The target is a DUF6894 domain-containing protein from Methylobacterium: MARYRFHATNGYAFVLDAVGRDVRRPERLTRRAVEVAESVMEELDDQEDWSEWSVTVHDLSGRRVLVQPFVSRAGGASQAA

The starting antibody Fv (each chain numbered sequentially, with H: for heavy, L: for light and target residues unprefixed) is: VH: QVQLQESGPGLVKPSETLSLTCTVSGFISKYDDFHWVRQAPGKGLEWLGVIENSGSTYYNTPFTSRLTISVDTSKNQFSLKLSSVTAADTAVYYCARTNVRLRHHWGQGTLVTVSS VL: EIVLTQSPDFQSVTPKEKVTITCRASQSVSKNLHWYQQKPDQSPKLLIKHATELASGIPSRFSGSGSGTDFTLTINSLEAEDAATYYCQQFLDLPVTFGQGTKLEIK

Predicted starting complex, target first:
């Protein structure tokens, strides 16, 4: 089990993860990042276009271990991962 | 129209604390992030840190022990304190606002000189 | 921390020529790369957002390209007023970082 920080950004603003989240196994990081993205989408209820948003996942040394887009990269038919 | 104005002393003595305030005209929303960026004379841009309207912060690594960024929502102000300054901290200091709607605004900058 | 390396550091250029400035990121920033112009004694001015999108009010002779780690700012047919220092900025990872700058001067 290790602690990671899950920040979100659209390239102009951040939603900071000041506390971090414990993740038992690294294989679950993508699923946890999707859950964070869903939380941000609920919190920022005046946004309509999520195509530029990503979650960046960092270990406690600050090293980035994952970038998870809020929506799929598959062209115009985008959806959350 | 949103405007940002930096204010504070232009001269600070070595080992003292540099203290600046950015006053924001207009409405501050929960979606706003406020940044401090500095530029030493003749040098490049250096990002110092960010504060959310909620008070959550992130500081650039070299400054984590010396830098405090805070917000006073009742005054539409956010502030920078940098302790134990040296001549290397002489720079123009900019405040900037970003938010989720891809809006960005920079202040005009204020020169702070660290000298005896 | 993501390091942005610009090339060249300095270029002396003739009006009406095409100018290319590059920015290389030490890790992918996808399209979260912005270009700023800064003239002496002025705040930085946003030119290109998200690698390719021209910012409001910026002349069409400016363009951006790239994604991931390699990015280019192009000035097609340089004008005298384009003499400035240009910075790339990534806004994907914390801490936010800038390139070291590219100074353009007119011959």
């Amino acid at each position: 089990m290790a602690r990671y920080r899950f920040h979100a950004t659209n390239g102009y603003a951040f939603v900071l993860d000041a506390v971090g989240r414990d993740v038992r196994r690294p294989e679950r990081l993508t699923r946890r990042a999707v859950e964070v993205a869903e939380s941000v989408m609920e919190e920022l209820d005046d946004q309509e276009d999520w195509s530029e948003w990503s979650v960046t996942v960092h270990d406690l040394s600050g090293r980035r271990v994952l970038v998870q887009p809020f929506v799929s990269r598959a062209g115009g038919a985008s959806q959350a991962a | 129209q949103v405007q940002l104005q930096e204010s504070g002393p232009g001269l600070v003595k070595p080992s003292e604390t540099l203290s600046l305030t950015c006053t924001v005209s207009g409405f501050i929303s929960k979606y706003d992030d406020f940044h401090w960026v500095r530029q030493a004379p003749g040098k490049g841009l250096e990002w110092l840190g960010v504060i959310e309207n909620s008070g959550s912060t992130y500081y650039n690594t070299p400054f984590t022990s010396r830098l405090t960024i805070s917000v006073d929502t009742s005054k539409n102000q956010f502030s920078l304190k940098l302790s134990s300054v040296t001549a290397a901290d002489t720079a123009v200091y900019y405040c900037a606002r970003t938010n989720v709607r891809l809006r960005h605004h920079w202040g005009q900058g204020t020169l702070v000189t660290v000298s005896s | 921390e993501i390091v942005l390396t610009q090339s060249p550091d300095f270029q002396s250029v003739t009006p009406k020529e095409k100018v290319t400035i590059t920015c290389r990121a030490s890790q992918s920033v996808s399209k979260n790369l912005h270009w700023y112009q800064q003239k002496p004694d002025q705040s930085p001015k946003l030119l290109i957002k998200h690698a390719t999108e021209l910012a409001s009010g910026i002349p069409s002779r400016f363009s951006g390209s790239g994604s991931g780690t390699d990015f280019t700012l192009t000035i097609n047919s340089l004008e005298a007023e384009d003499a400035a220092t240009y910075y790339c900025q990534q806004f994907l990872d914390l801490p936010v970082t800038f390139g070291q700058g590219t100074k353009l001067e007119i011959k």

All structures and outcomes here come from comparing computed predictions, and none is measured.

What does the framework replacement L:K49Q do to the starting design? Predicted affinity holds steady. Glutamine keeps lysine's packing against Y12 and adds a hydrogen bond to it, so a positive charge seems unnecessary here. The starting design remains the parent, the one to beat.

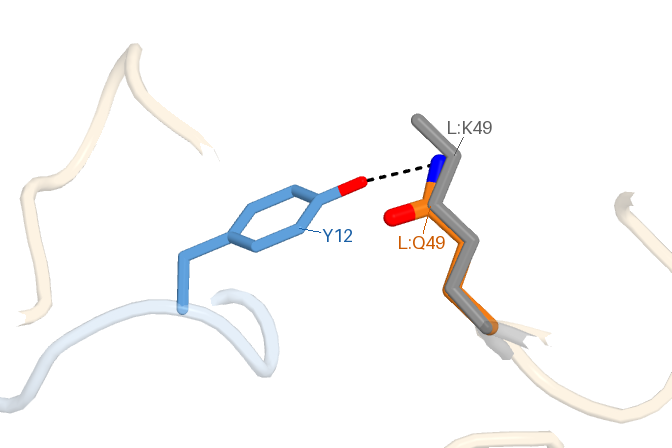
L:K49Q beside Y12, with the old side chain gray, the new one orange and the target blue. Throughout, dashed lines are the polar contacts of just the one model drawn; the text counts only contacts that most of the models share.

How does H:K30R in CDR-H1 fare? The modelled interface is about as good as before. Lysine and arginine both only graze E43, which probably leaves this conservative replacement little to affect. It is not kept.

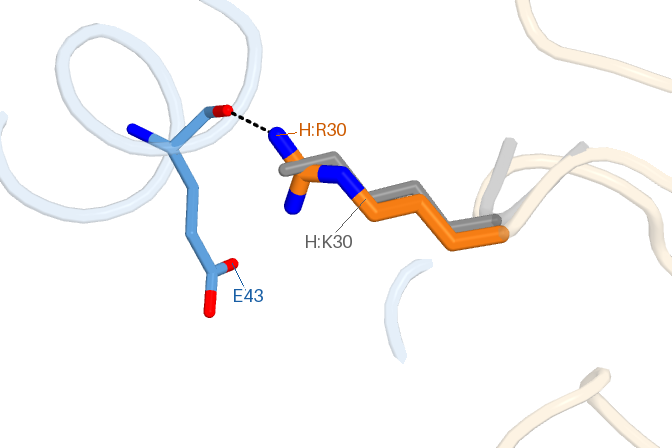
H:K30R with target residue E43.

What happens with H:T57A+L:L94E, in CDR-H2 and CDR-L3? The modelled interface deteriorates, and the parent stays. In the parent, H:T57 hardly reaches L16, while L:L94 rests against H7 and F14. The new design cannot be placed reliably on the target, so its contacts are unknown. A carboxylate may suit those rings poorly, but neither replacement is tested alone.

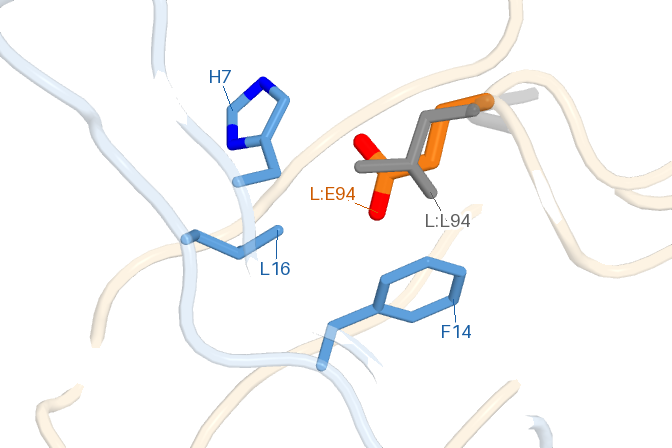
L:L94E laid onto the parent's pose, with H7, F14 and L16.

Does H:R101N in CDR-H3 change predicted affinity? Not appreciably. Arginine forms a salt bridge with D46, whereas the shorter, neutral asparagine merely brushes Q47. The bridge apparently adds little, as is common when water competes for the charges. The parent is retained.

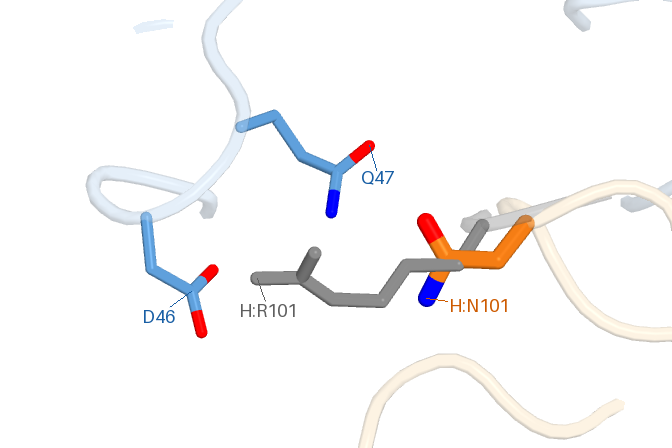
H:R101N with D46 and Q47.

What follows from L:L92D+L:L94P, both in CDR-L3? Predicted affinity falls, and the pair is dropped. The parent's L:L92 lies against T56 and V67, and its L:L94 against H7 and F14. No dependable pose emerges for this design. Aspartate may be costly on a largely nonpolar patch, though its effect cannot be separated from the proline's.

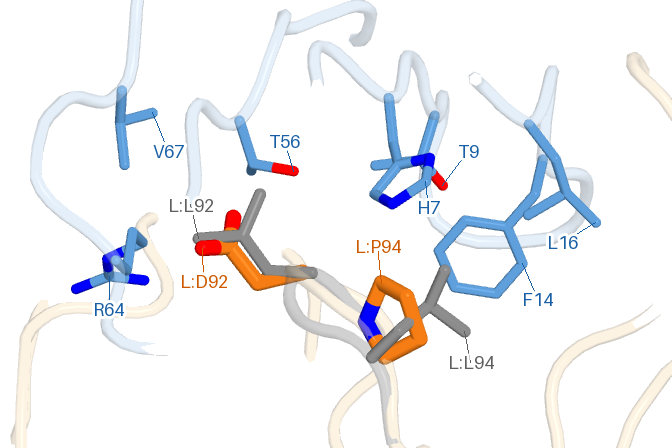
L:L92D+L:L94P laid onto the parent's pose, with target residues including H7, F14, T56 and V67.

How does the design with H:D33N in CDR-H1 compare? The modelled interface improves greatly, and this becomes the parent. Both residues sit against A13 and hydrogen-bond to the F14 backbone, so the likely difference is charge. An amide is cheaper to bury than a carboxylate and can donate hydrogen bonds as well as accept them. Nearby, H:Y31 gives up packing against D46 and gains a hydrogen bond to the E43 backbone.

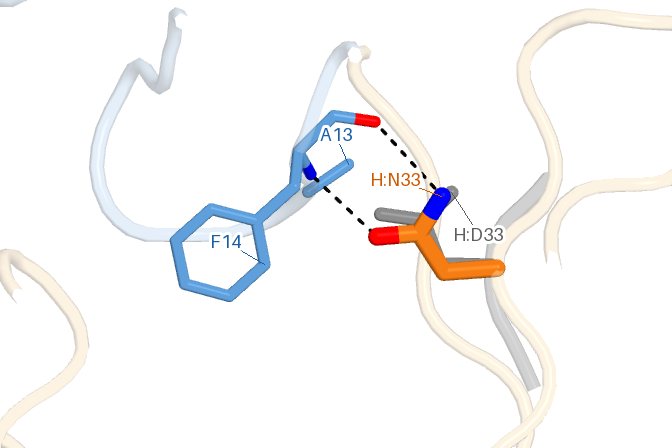
H:D33N with A13 and F14.

What is the effect of H:H104L in CDR-H3? Predicted affinity stays level. Histidine leans on Y12, while leucine finds no consistent partner, and H:Y31 loses its bond to E43. Neither contact appears essential. The parent keeps its histidine.

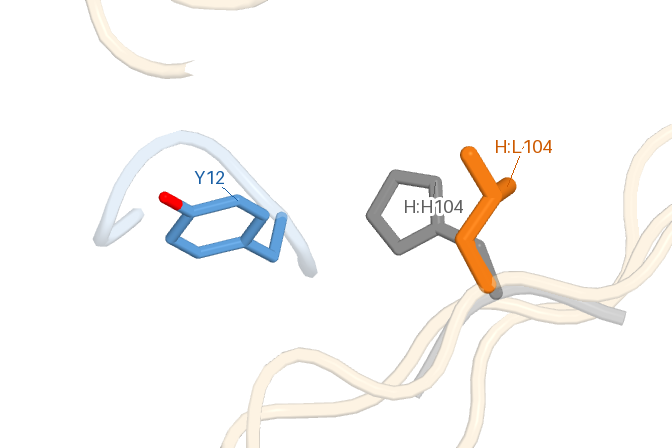
H:H104L with Y12.

What about L:E53L in CDR-L2? The modelled interface neither improves nor deteriorates. Although L:E53 lies near the like-charged E52 in the starting design, it has no stable target contact in the parent, and leucine makes none either. There seems to be little repulsion to relieve, and the replacement is set aside.

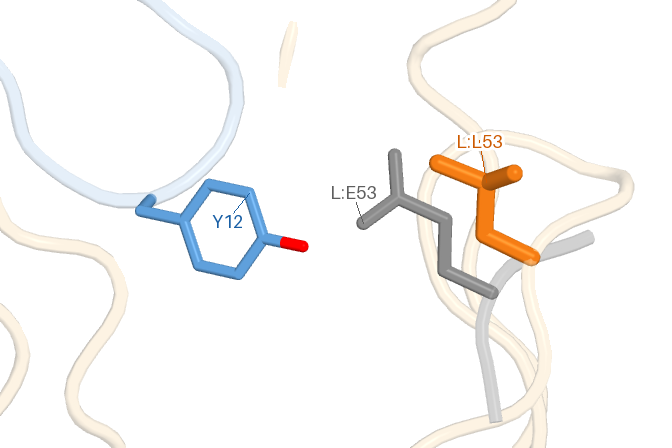
L:E53L with Y12.

How does H:Y31L in CDR-H1 turn out? Predicted affinity is essentially unchanged, and the parent stands. Leucine preserves the nonpolar contact with L44, but its side chain cannot hydrogen-bond to the E43 backbone. Some packing against Y12 and Q47 also disappears elsewhere. The tyrosine's ring and hydroxyl thus look dispensable.

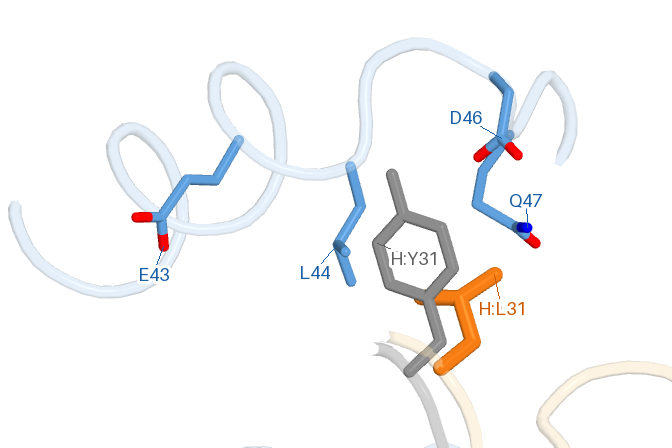
H:Y31L with E43, L44, D46 and Q47.

What comes of H:Y58I in CDR-H2? The modelled interface is on a par with the parent's. Tyrosine touches L16, and isoleucine touches R5, H7 and A18 as well, while H:S56 loses its contact with L16. Reaching more of the target brings no evident benefit here, and the tyrosine stays.

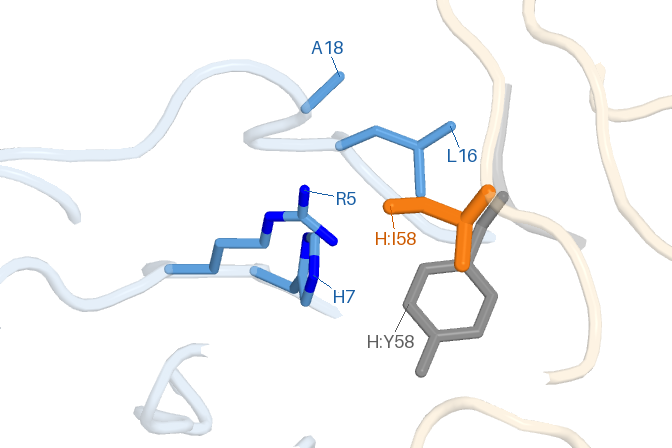
H:Y58I with R5, H7, L16 and A18.

Where does H:L102Y+L:L94D, in CDR-H3 and CDR-L3, leave the design? Predicted affinity falls sharply. H:Y102 fails to keep leucine's contact with Y12, and L:D94 leaves H7 and F14 to skim G62 and R64. H:V100 also loses its backbone hydrogen bond to N10, and a new salt bridge from H:K30 to E43 does not compensate. An acid at L:94 is again a suspect, but the bulky tyrosine may share the blame. Neither is carried forward.

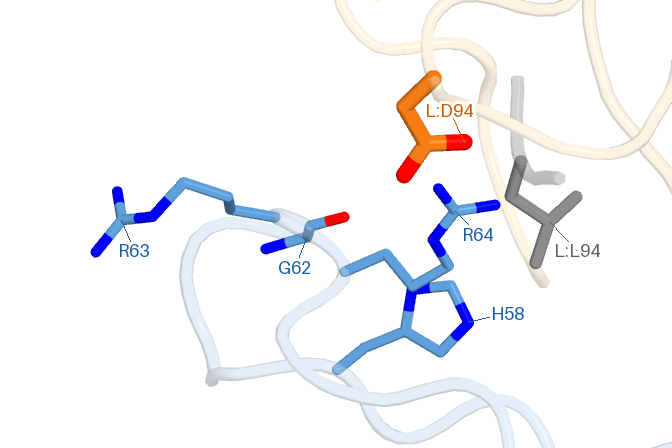
L:L94D, with the parent laid onto the new pose, beside H58, G62, R63 and R64.

What does H:V50A+H:V100Y, in CDR-H2 and CDR-H3, bring? The modelled interface deteriorates, so both valines stay. Alanine loses a marginal contact with L16. H:Y100 keeps the backbone bond to N10 and the packing against W53, and trades Q47 for A13, V15 and L44. These contacts do not readily explain the result. The ring may fit awkwardly, or alanine may leave a gap within the antibody.

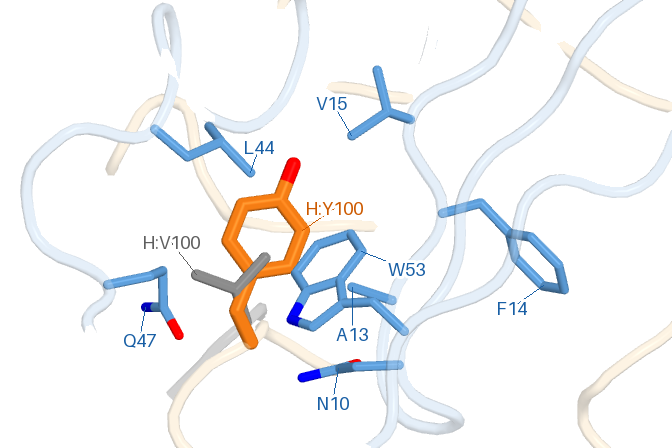
H:V100Y with N10, A13, F14, V15, L44, Q47 and W53.

How does the design respond to H:Y31G+H:N33S in CDR-H1? Predicted affinity falls steeply, and the parent is kept. Glycine gives up the bond to E43 and only grazes A13 and L44. Serine, like asparagine, contacts A13 and bonds to the F14 backbone. Glycine may loosen the loop, or serine may fill its site less well, and this pair cannot distinguish the two.

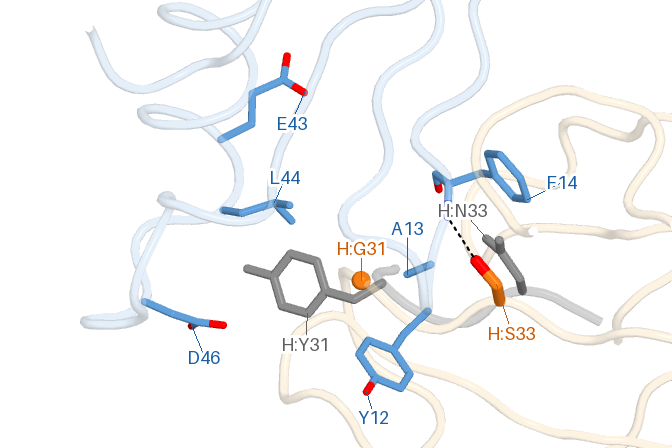
H:Y31G+H:N33S with Y12, A13, F14, E43, L44 and D46.

What results from H:Y31S+L:L92M, in CDR-H1 and CDR-L3? The modelled interface improves, and both replacements pass into the new parent. Serine loses the E43 bond and scarcely meets A13 and L44. Methionine lies across T56 and V67, where the parent's leucine reaches only T56, and neighbouring L:D93 gains contact with H58. A flexible nonpolar chain plausibly fits this patch better, although serine's contribution is not isolated.

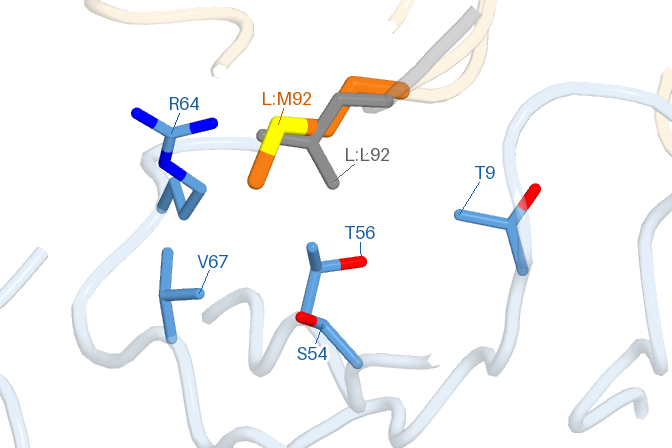
L:L92M with T9, S54, T56, R64 and V67.

What does H:L102G+L:L94P, in CDR-H3 and CDR-L3, do? Predicted affinity rises, and the pair is kept. Glycine, like the leucine before it, only brushes Y12, and proline preserves the packing against H7 and F14. Elsewhere, H:E52 gains packing against V15, H:H104 against Y12 and L:M92 against R64, while H:V50 loses it with L16 and L:D93 with R64. The loops may settle more favorably, though neither replacement can take sole credit. Since proline is tolerated here, L:L92D becomes the likelier cause of the earlier fall with L:L92D+L:L94P.

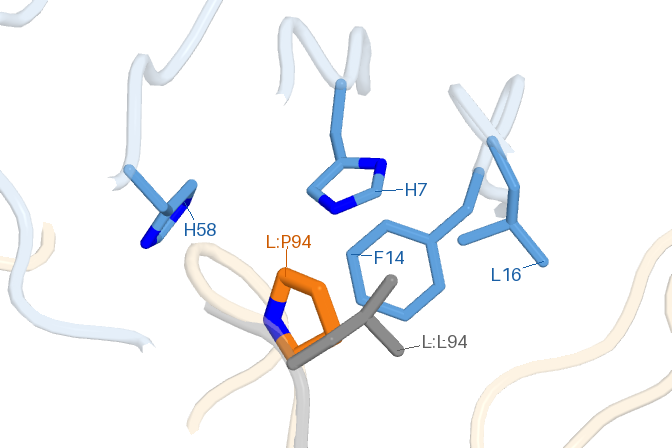
L:L94P with H7, F14, L16 and H58.

The best design overall carries H:Y31S+H:D33N+H:L102G+L:L92M+L:L94P. Its interface is confidently modelled, and its predicted affinity is far above that of the start.

Its sequence is: VH: QVQLQESGPGLVKPSETLSLTCTVSGFISKSDNFHWVRQAPGKGLEWLGVIENSGSTYYNTPFTSRLTISVDTSKNQFSLKLSSVTAADTAVYYCARTNVRGRHHWGQGTLVTVSS VL: EIVLTQSPDFQSVTPKEKVTITCRASQSVSKNLHWYQQKPDQSPKLLIKHATELASGIPSRFSGSGSGTDFTLTINSLEAEDAATYYCQQFMDPPVTFGQGTKLEIK

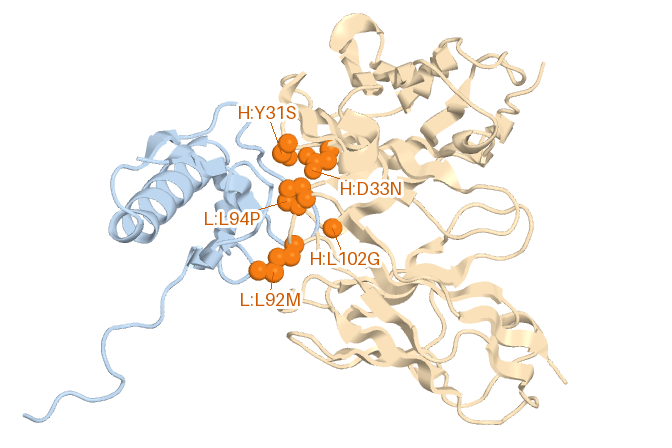
The final complex, with the target pale blue, the antibody pale orange and side chains that differ from the start as orange spheres.

The predictions favor a binder that grips the target loop from N10 to L16. H:N33, H:E52, H:T98, L:H34 and L:H50 hydrogen-bond to its backbone, while the aromatic L:F91 covers G11 through F14. The clearest preference is for neutral asparagine over aspartate at H:33. In CDR-L3, the models favor nonpolar side chains on either side of the salt bridge from L:D93 to R64: methionine at L:92 against T56 and V67, and proline or leucine at L:94 against H7 and F14. The best design also keeps a compact valine at H:100 against W53 and has small residues at H:31 and H:102.

The replacements tried singly at H:30, H:31, H:58, H:101, H:104, L:49 and L:53 make little predicted difference. The models argue against acids at L:92 or L:94, and against H:V50A+H:V100Y and H:Y31G+H:N33S, with the caution that all these warnings rest on paired replacements.